The target is a response regulator from Devosiaceae, possibly a single domain of the full protein. The site spans helices, strands and loops and mixes hydrophobic with charged side chains.

Target sequence: MTKPNIFEGRRILVIEDDYWIMMDMINELQERGAEIVGPFPTVQKAVEMLEEGPDPDGAILDINVQGLRSYAVADVLKEKKIPFLFATGYDKSEVPAAYEDVPVFQKPVTATQIASVLIGG

The binder is a nanobody (VHH), with this starting sequence: QVQLQESGGGLVQPGGSLRLSCAASGDVSSISTVGWYRQSPGKQRELVATIFSDGDTFHVYSVKGRFTISRENAKNAWYLQMNSLKPEDTGVYYCHAYLGKRGESWGQGTQVTVSS

The predicted pose of the binder on its target:
């Protein structure tokens, strides 16, 4: 039998304000069986969902969303013990020490990179 | 519990229009983000559009400008207006809702077929 897609059965939160980068992430995840949570173009919408809605199985956070750092979302995810990664166009050396344990990948982020964080354990 | 029931699917010619409805019953006050998903033959279910609790919306590129998600709070109903339909829009369309406290609900789906 065909092995299930690597993200099958996984609900993955996507936070990204650039429409085309967001679509690339959605396509990459859905092609491999993920269900998309959101996607959310703002920190506020993502925090609201996480505080009141069902927990996703994992998350992909753009480090900058509409000129704001996505650290408020990261803090909620850490509290809930939901695995996540940062996606960035910035140098990894700019990530605060508080998040040194969070994987950071330069965009575009690949399915292999995402799986290494959200599936590997 | 929340039950979602889709309606409005059918057979339509390319370029035509359909309006899908999603009616909710049960503990409807718990409903937050609602989305439409579709599953084409031989493919996995994919996101089409989302309406957030504050009324903002998101549409995937393949339907942007042709489909519009909306809601009618008084009826606990959500809609997907589908214009300029194409054969590649053919599939089973599902309504999905997140329900607070980690809950969710899926409708049973409504068939949309776009063909000559």
């Amino acid at each position: 039998m065909t092995k299930p897609n690597i993200f099958e059965g996984r609900r993955i939160l996507v936070i990204e304000d650039d429409y085309w980068i967001m679509m690339d992430m959605i396509n990459e995840l859905q092609e491999r069986g993920a269900e998309i949570v959101g996607p959310f173009p703002t920190v506020q919408k993502a925090v609201e969902m996480l505080e009141e809605g069902p927990d996703p199985d994992g998350a992909i956070l753009d480090i900058n969303v509409q000129g704001l750092r996505s650290y408020a979302v990261a803090d909620v995810l850490k509290e809930k013990k939901i695995p996540f990664l940062f996606a960035t166009g910035y140098d990894k050396s700019e990530v605060p020490a508080a998040y040194e344990d969070v994987p950071v990948f330069q965009k575009p982020v690949t399915a292999t990179q995402i799986a290494s964080v959200l599936i590997g354990g | 519990q929340v039950q979602l029931q889709e309606s409005g699917g059918g057979l339509v010619q390319p370029g035509g229009s359909l309006r899908l409805s999603c009616a909710a019953s049960g503990d409807v006050s718990s409903i937050s983000t609602v989305g439409w998903y579709r599953q084409s033959p031989g493919k996995q279910r994919e996101l089409v559009a989302t309406i957030f609790s504050d009324g903002d919306t998101f549409h995937v590129y393949s339907v942007k400008g042709r489909f519009t998600i909306s809601r009618e709070n008084a009826k606990n109903a959500w809609y997907l207006q589908m214009n300029s339909l194409k054969p590649e829009d053919t599939g089973v369309y599902y309504c999905h809702a997140y329900l607070g406290k980690r809950g969710e609900s899926w409708g049973q789906g409504t068939q949309v077929t776009v063909s000559s």

All structures and binding changes here are computational predictions, unconfirmed by measurement. Numbering is sequential along each chain rather than by an antibody scheme. Each replacement is made in the running best, initially the starting nanobody.

## Design 1: position 52

Problem: What follows from changing Phe52 to Met in the binder's CDR2?

Solution: The replacement is predicted to be tolerated, with no clear gain, so the running best stays. Phe52 rests against target Phe40, Pro41 and Lys45, and Met keeps the latter two contacts. Binder Lys64 takes over from Val60 against target Met23, while binder Tyr61 loses its backbone hydrogen bond to target Tyr19. A long hydrophobic chain seems an adequate substitute for the ring.

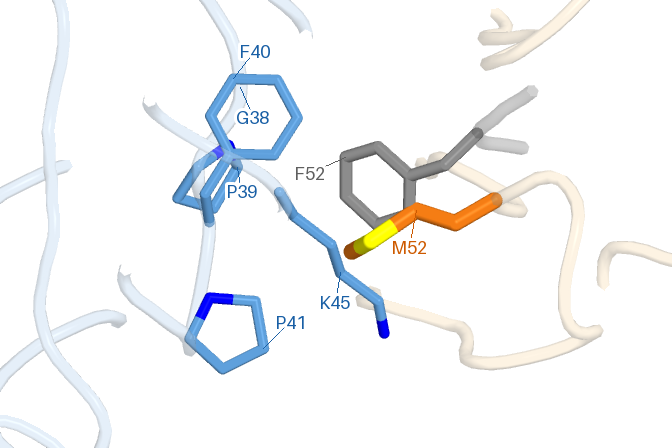
Phe52 to Met near target Phe40, Pro41 and Lys45, with the old side chain gray, the new one orange and target residues blue. Throughout, dashed lines are the polar contacts of just the one model drawn; some don't hold up in repeat predictions, and the text doesn't count them.

## Design 2: position 58

Problem: How does Phe58 to Asp, also in CDR2, fare?

Solution: The modelled interface deteriorates sharply. Phe58 lies against target Tyr19, Met22, Ile26 and Pro39, whereas the Asp variant cannot be placed reliably. Burying a carboxylate in this hydrophobic patch is probably costly.

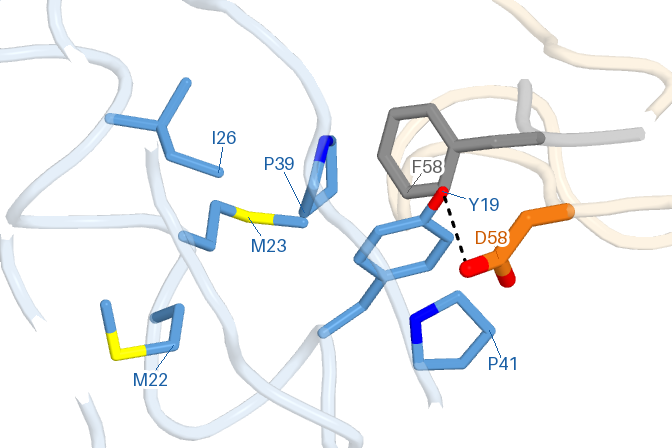
Phe58 to Asp near target Tyr19, Met22, Ile26 and Pro39.

## Design 3: positions 50 and 52

Problem: What if Thr50 to Met accompanies Phe52 to Arg in CDR2?

Solution: The calculation strongly disfavors the pair. Thr50 originally hydrogen-bonds to the backbone of target Gly38, and Phe52 touches target Lys45. The variant has no dependable pose. Losing the hydroxyl or bringing a positive charge near that lysine could each contribute.

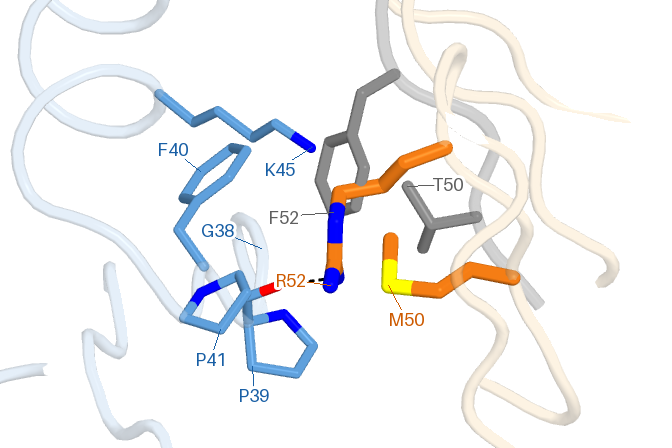
Thr50 to Met and Phe52 to Arg near target Gly38, Phe40 and Lys45.

## Design 4: position 98

Problem: What does Tyr98 to Met do in CDR3?

Solution: Predicted affinity is essentially unchanged, and Tyr stays. Tyr98 contacts target Pro54, while Met reaches both that proline and target Met49. Nonpolar contact may be sufficient here.

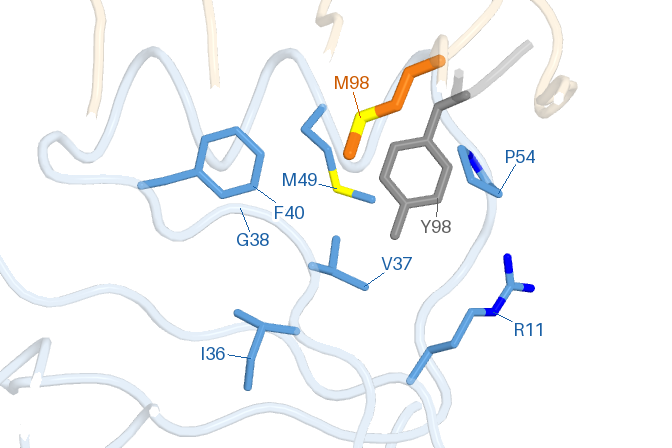
Tyr98 to Met near target Met49 and Pro54.

## Design 5: positions 58 and 98

Problem: How do Phe58 to His and Tyr98 to His perform together?

Solution: They are expected to reduce affinity greatly. The original rings cover the target's Met22 patch and Pro54, respectively, and no trustworthy pose emerges with the histidines. Smaller, more polar rings may suit these surfaces poorly, though neither replacement is isolated.

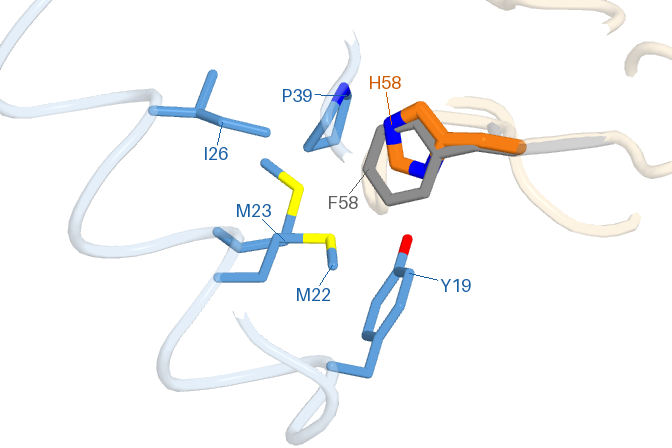
Phe58 to His, laid onto the earlier pose, near target Tyr19, Met22 and Ile26.

## Design 6: positions 50 and 52

Problem: What is the effect of Thr50 to Phe with Phe52 to Pro?

Solution: The combination is predicted to be damaging. Phe cannot reproduce the side-chain hydrogen bond to target Gly38, and Pro offers target Phe40 less surface while constraining the binder's backbone. With the new pose uncertain, both explanations are tentative.

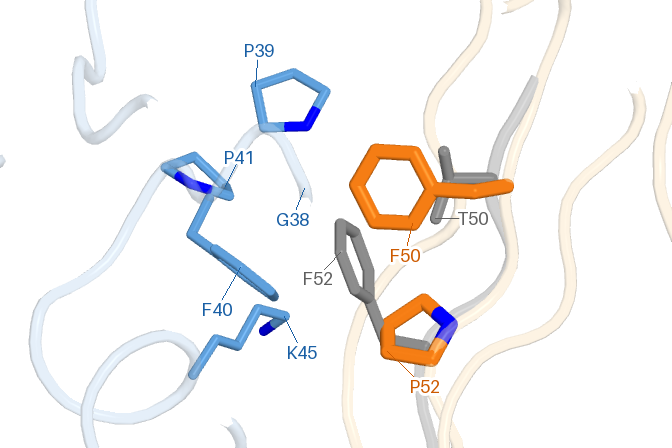
Thr50 to Phe and Phe52 to Pro, laid onto the earlier pose, near target Gly38, Phe40 and Pro41.

## Design 7: position 103

Problem: What happens with Gly103 to Tyr in CDR3?

Solution: The modelled interface holds about level, and Gly is retained. Gly103 only grazes target Pro54, and Tyr merely brushes target Glu52, Gly53 and Pro54. The added ring apparently finds little to rest on.

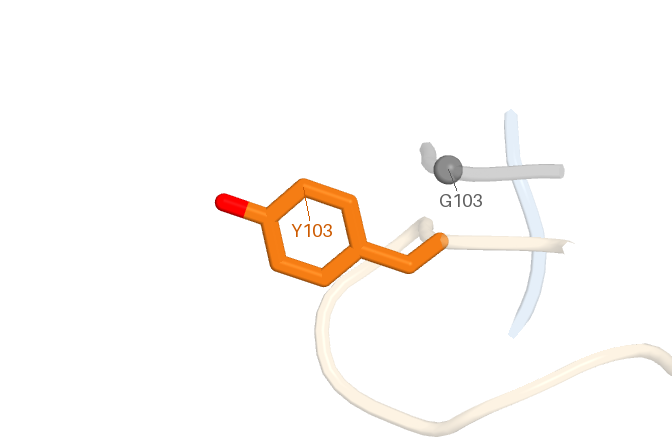
Gly103 to Tyr, with no target residue close enough to be drawn.

## Design 8: positions 50 and 58

Problem: How does Thr50 to Gly combine with Phe58 to Ile?

Solution: This design is heavily disfavored by the calculation and cannot be positioned with confidence. Gly removes the hydroxyl that bonds to target Gly38, while Ile changes the shape facing the target's Met22 patch. The pair alone cannot show which matters.

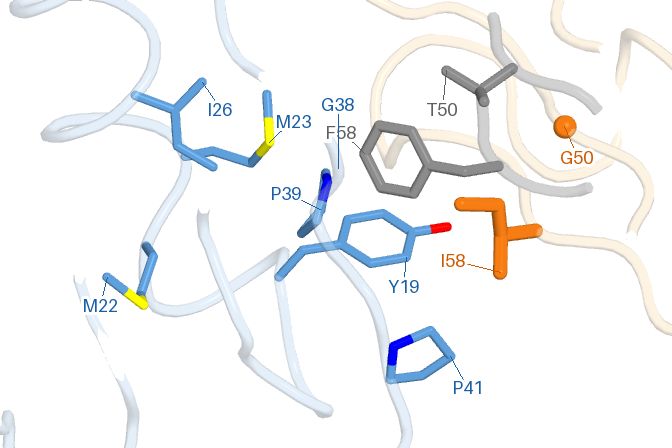
Thr50 to Gly and Phe58 to Ile near target Met22, Gly38 and Pro39.

## Design 9: position 32

Problem: What does Ser32 to Phe do in CDR1?

Solution: It is expected to enhance affinity greatly, and this design becomes the running best. Ser32 has no lasting target contact, but Phe lies across target Glu48, Met49, Glu52 and Gly53. The ring probably helps by covering the methionine and the nonpolar stems of the glutamates.

Binder Ser53 also gains a hydrogen bond to target Glu48, and binder Arg102 one to the backbone of target Gly53. In exchange, the framework's Tyr37 and Trp106 lose their contacts with target Ile36 and Glu35, respectively.

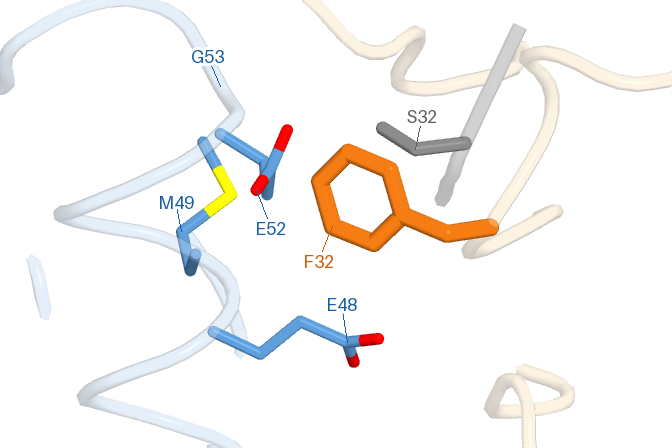
Ser32 to Phe near target Glu48, Met49, Glu52 and Gly53.

## Design 10: positions 98 and 99

Problem: With Phe32 in the binder, what comes of Tyr98 to His plus Leu99 to Met?

Solution: The modelled interface deteriorates severely. In the running best, Tyr98 meets target Met49 and Pro54, while Leu99 skims target Glu52 and Gly53. The variant lacks a reliable pose. His98 also appears in Design 5, which casts suspicion on it without isolating it.

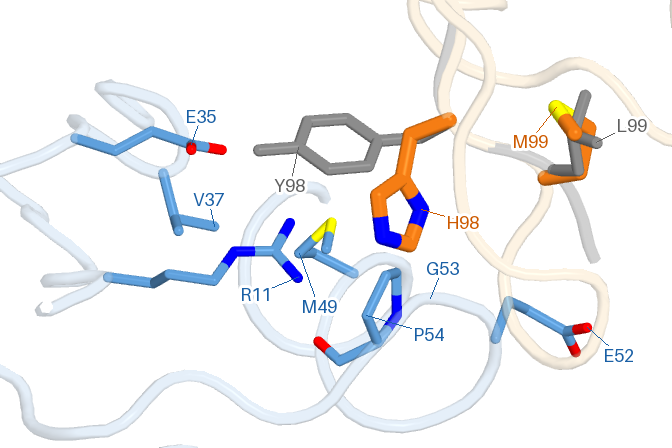
Tyr98 to His and Leu99 to Met, laid onto the earlier pose, near target Met49, Glu52 and Pro54.

## Design 11: positions 58 and 99

Problem: How does Phe58 to Ile fare alongside Leu99 to Ile?

Solution: The pair is predicted to be advantageous, and both join Phe32 in the running best. Ile58 keeps the ring's contacts with target Met22 and Pro39, gives up target Tyr19, Met23 and Ile26, and adds target Pro41. Ile99, like Leu, hardly reaches the target, and binder Tyr61 stops packing against target Tyr19.

These contacts do not readily explain the gain, and neither replacement can take sole credit. Since Ile58 is acceptable here, Gly50 may be the liability in Design 8, although that design also lacks Phe32 and Ile99.

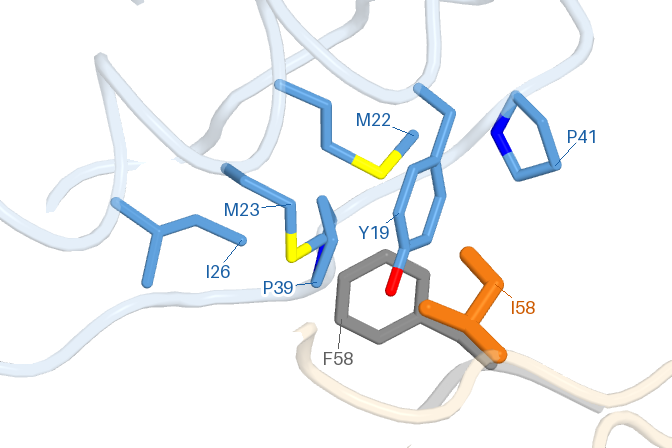
Phe58 to Ile near target Met22, Pro39 and Pro41.

## Design 12: positions 53 and 102

Problem: What results from Ser53 to Asp in CDR2 with Arg102 to Leu in CDR3?

Solution: A large loss of affinity is expected. Ser53 hydrogen-bonds to target Glu48, while Arg102 bonds to the target backbone from Leu50 through Gly53 and forms a salt bridge with target Asp55. Neither new residue holds a steady contact. The pose shifts, moving binder Phe32 toward target Phe40 and Lys45. Repulsion from target Glu48 and loss of the arginine's bonds are both plausible causes.

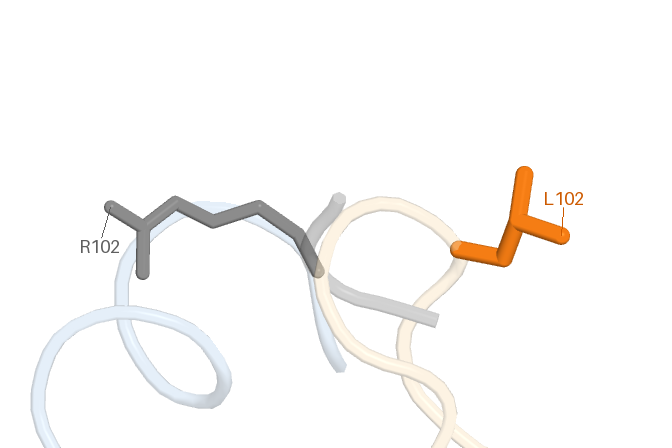
Arg102 to Leu, with the old binder laid onto the new pose and no target residue near enough to draw.

## Design 13: position 52

Problem: What about Phe52 to Val?

Solution: This replacement is predicted to be highly damaging, leaving no convincing pose. Short, branched Val probably cannot span target Phe40, Pro41 and Lys45 as Phe does. Given the earlier tolerance of Met, reach seems to matter as well as hydrophobicity.

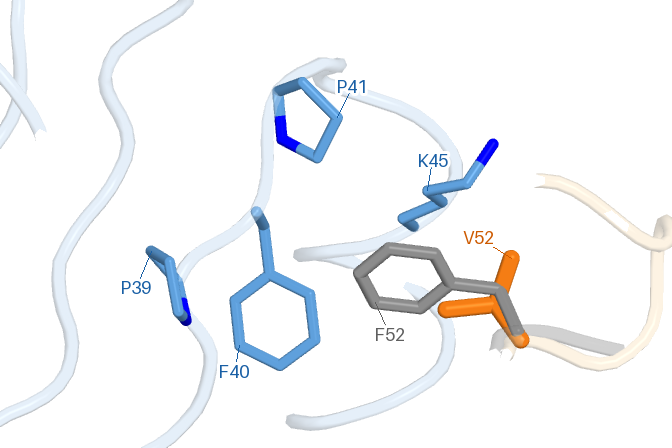
Phe52 to Val, laid onto the earlier pose, near target Phe40, Pro41 and Lys45.

## Design 14: position 98

Problem: How does Tyr98 to Asp compare with the running best?

Solution: The calculation disfavors it by a wide margin, and its placement is uncertain. A short, charged side chain is likely a poor partner for target Met49 and Pro54, which Tyr or Met can cover.

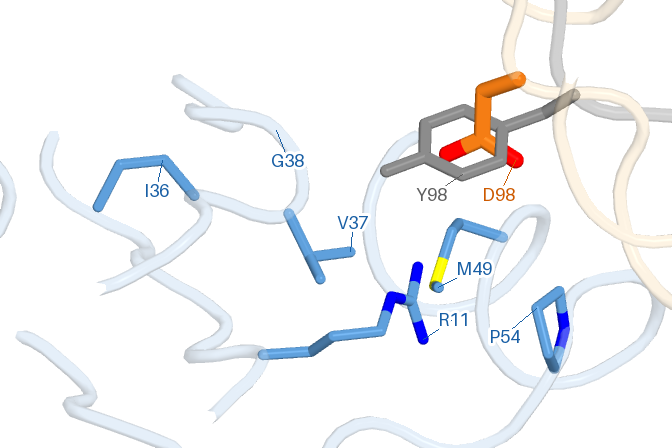
Tyr98 to Asp near target Val37, Met49 and Pro54.

## Design 15: position 102

Problem: What does Arg102 to Glu change?

Solution: It is expected to reduce affinity substantially. Glu retains the main-chain hydrogen bond with target Glu52 and still touches target Gly53, but loses the other backbone bonds. The salt bridge with target Asp55 becomes a meeting of like charges. These losses apparently outweigh removing a positive charge near target Lys80.

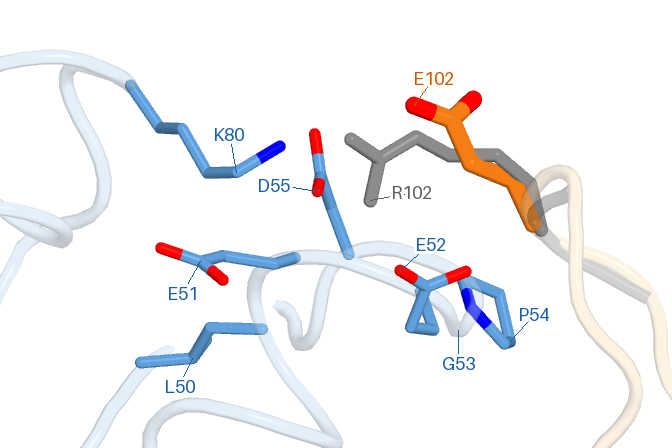
Arg102 to Glu near target Glu52, Gly53, Asp55 and Lys80.

## Design 16: positions 53 and 102

Problem: What happens when Ser53 to Glu is paired with Arg102 to His?

Solution: The modelled interface deteriorates. The original bonds to target Glu48, Asp55 and the nearby backbone disappear, with neither newcomer engaging steadily. The pose shifts, and binder Phe32 leaves target Glu48, Met49 and Glu52. Glu may be repelled and His may be too short, but their effects cannot be separated.

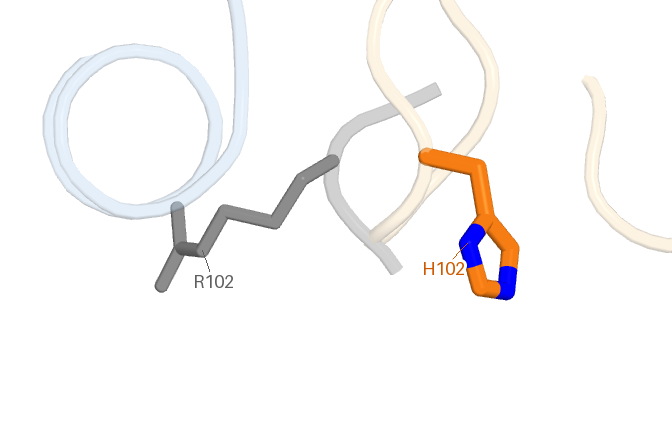
Arg102 to His, with the old binder laid onto the new pose and no target residue near enough to draw.

## What the predictions favor

The overall best is Design 11, carrying Ser32 to Phe, Phe58 to Ile and Leu99 to Ile. Its modelled interface improves greatly on the start and is predicted with confidence.

Final sequence: QVQLQESGGGLVQPGGSLRLSCAASGDVSSIFTVGWYRQSPGKQRELVATIFSDGDTIHVYSVKGRFTISRENAKNAWYLQMNSLKPEDTGVYYCHAYIGKRGESWGQGTQVTVSS

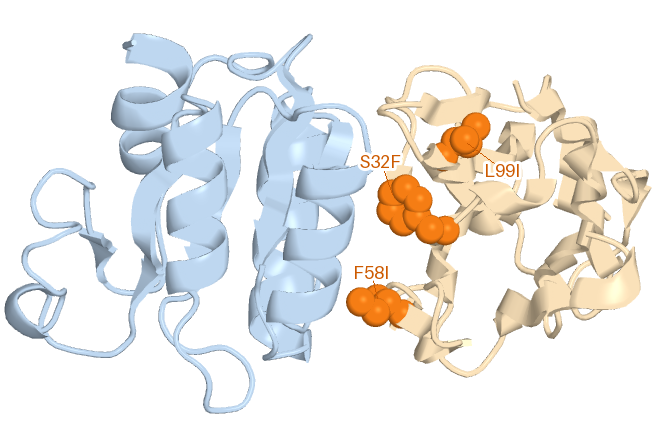
The final complex, with the target pale blue, the binder pale orange and side chains that differ from the start as orange spheres.

The predictions favor hydrophobic side chains at four binder positions: Phe at 32 over target Met49, a long residue such as Phe or Met at 52 beside target Pro41, Ile or Phe at 58 against target Met22 and Pro39, and Tyr or Met at 98 on target Pro54. Phe32 is the clearest single gain, while the benefit of Ile58 is seen only together with Ile99.

Among polar binder residues, they favor keeping Arg102 for target Asp55 and the adjoining backbone and, less certainly, Ser53 for target Glu48. Binder Asp54 and Asp56 form salt bridges with target Lys45, and binder Glu104 with target Arg11, though their importance is untested.

The calculation argues against acidic residues at binder positions 58, 98 and 102, and against a short side chain at 52. Replacing Thr50, placing His at 58 or 98, or adding an acid at 53 also looks risky, but that evidence comes only from paired replacements.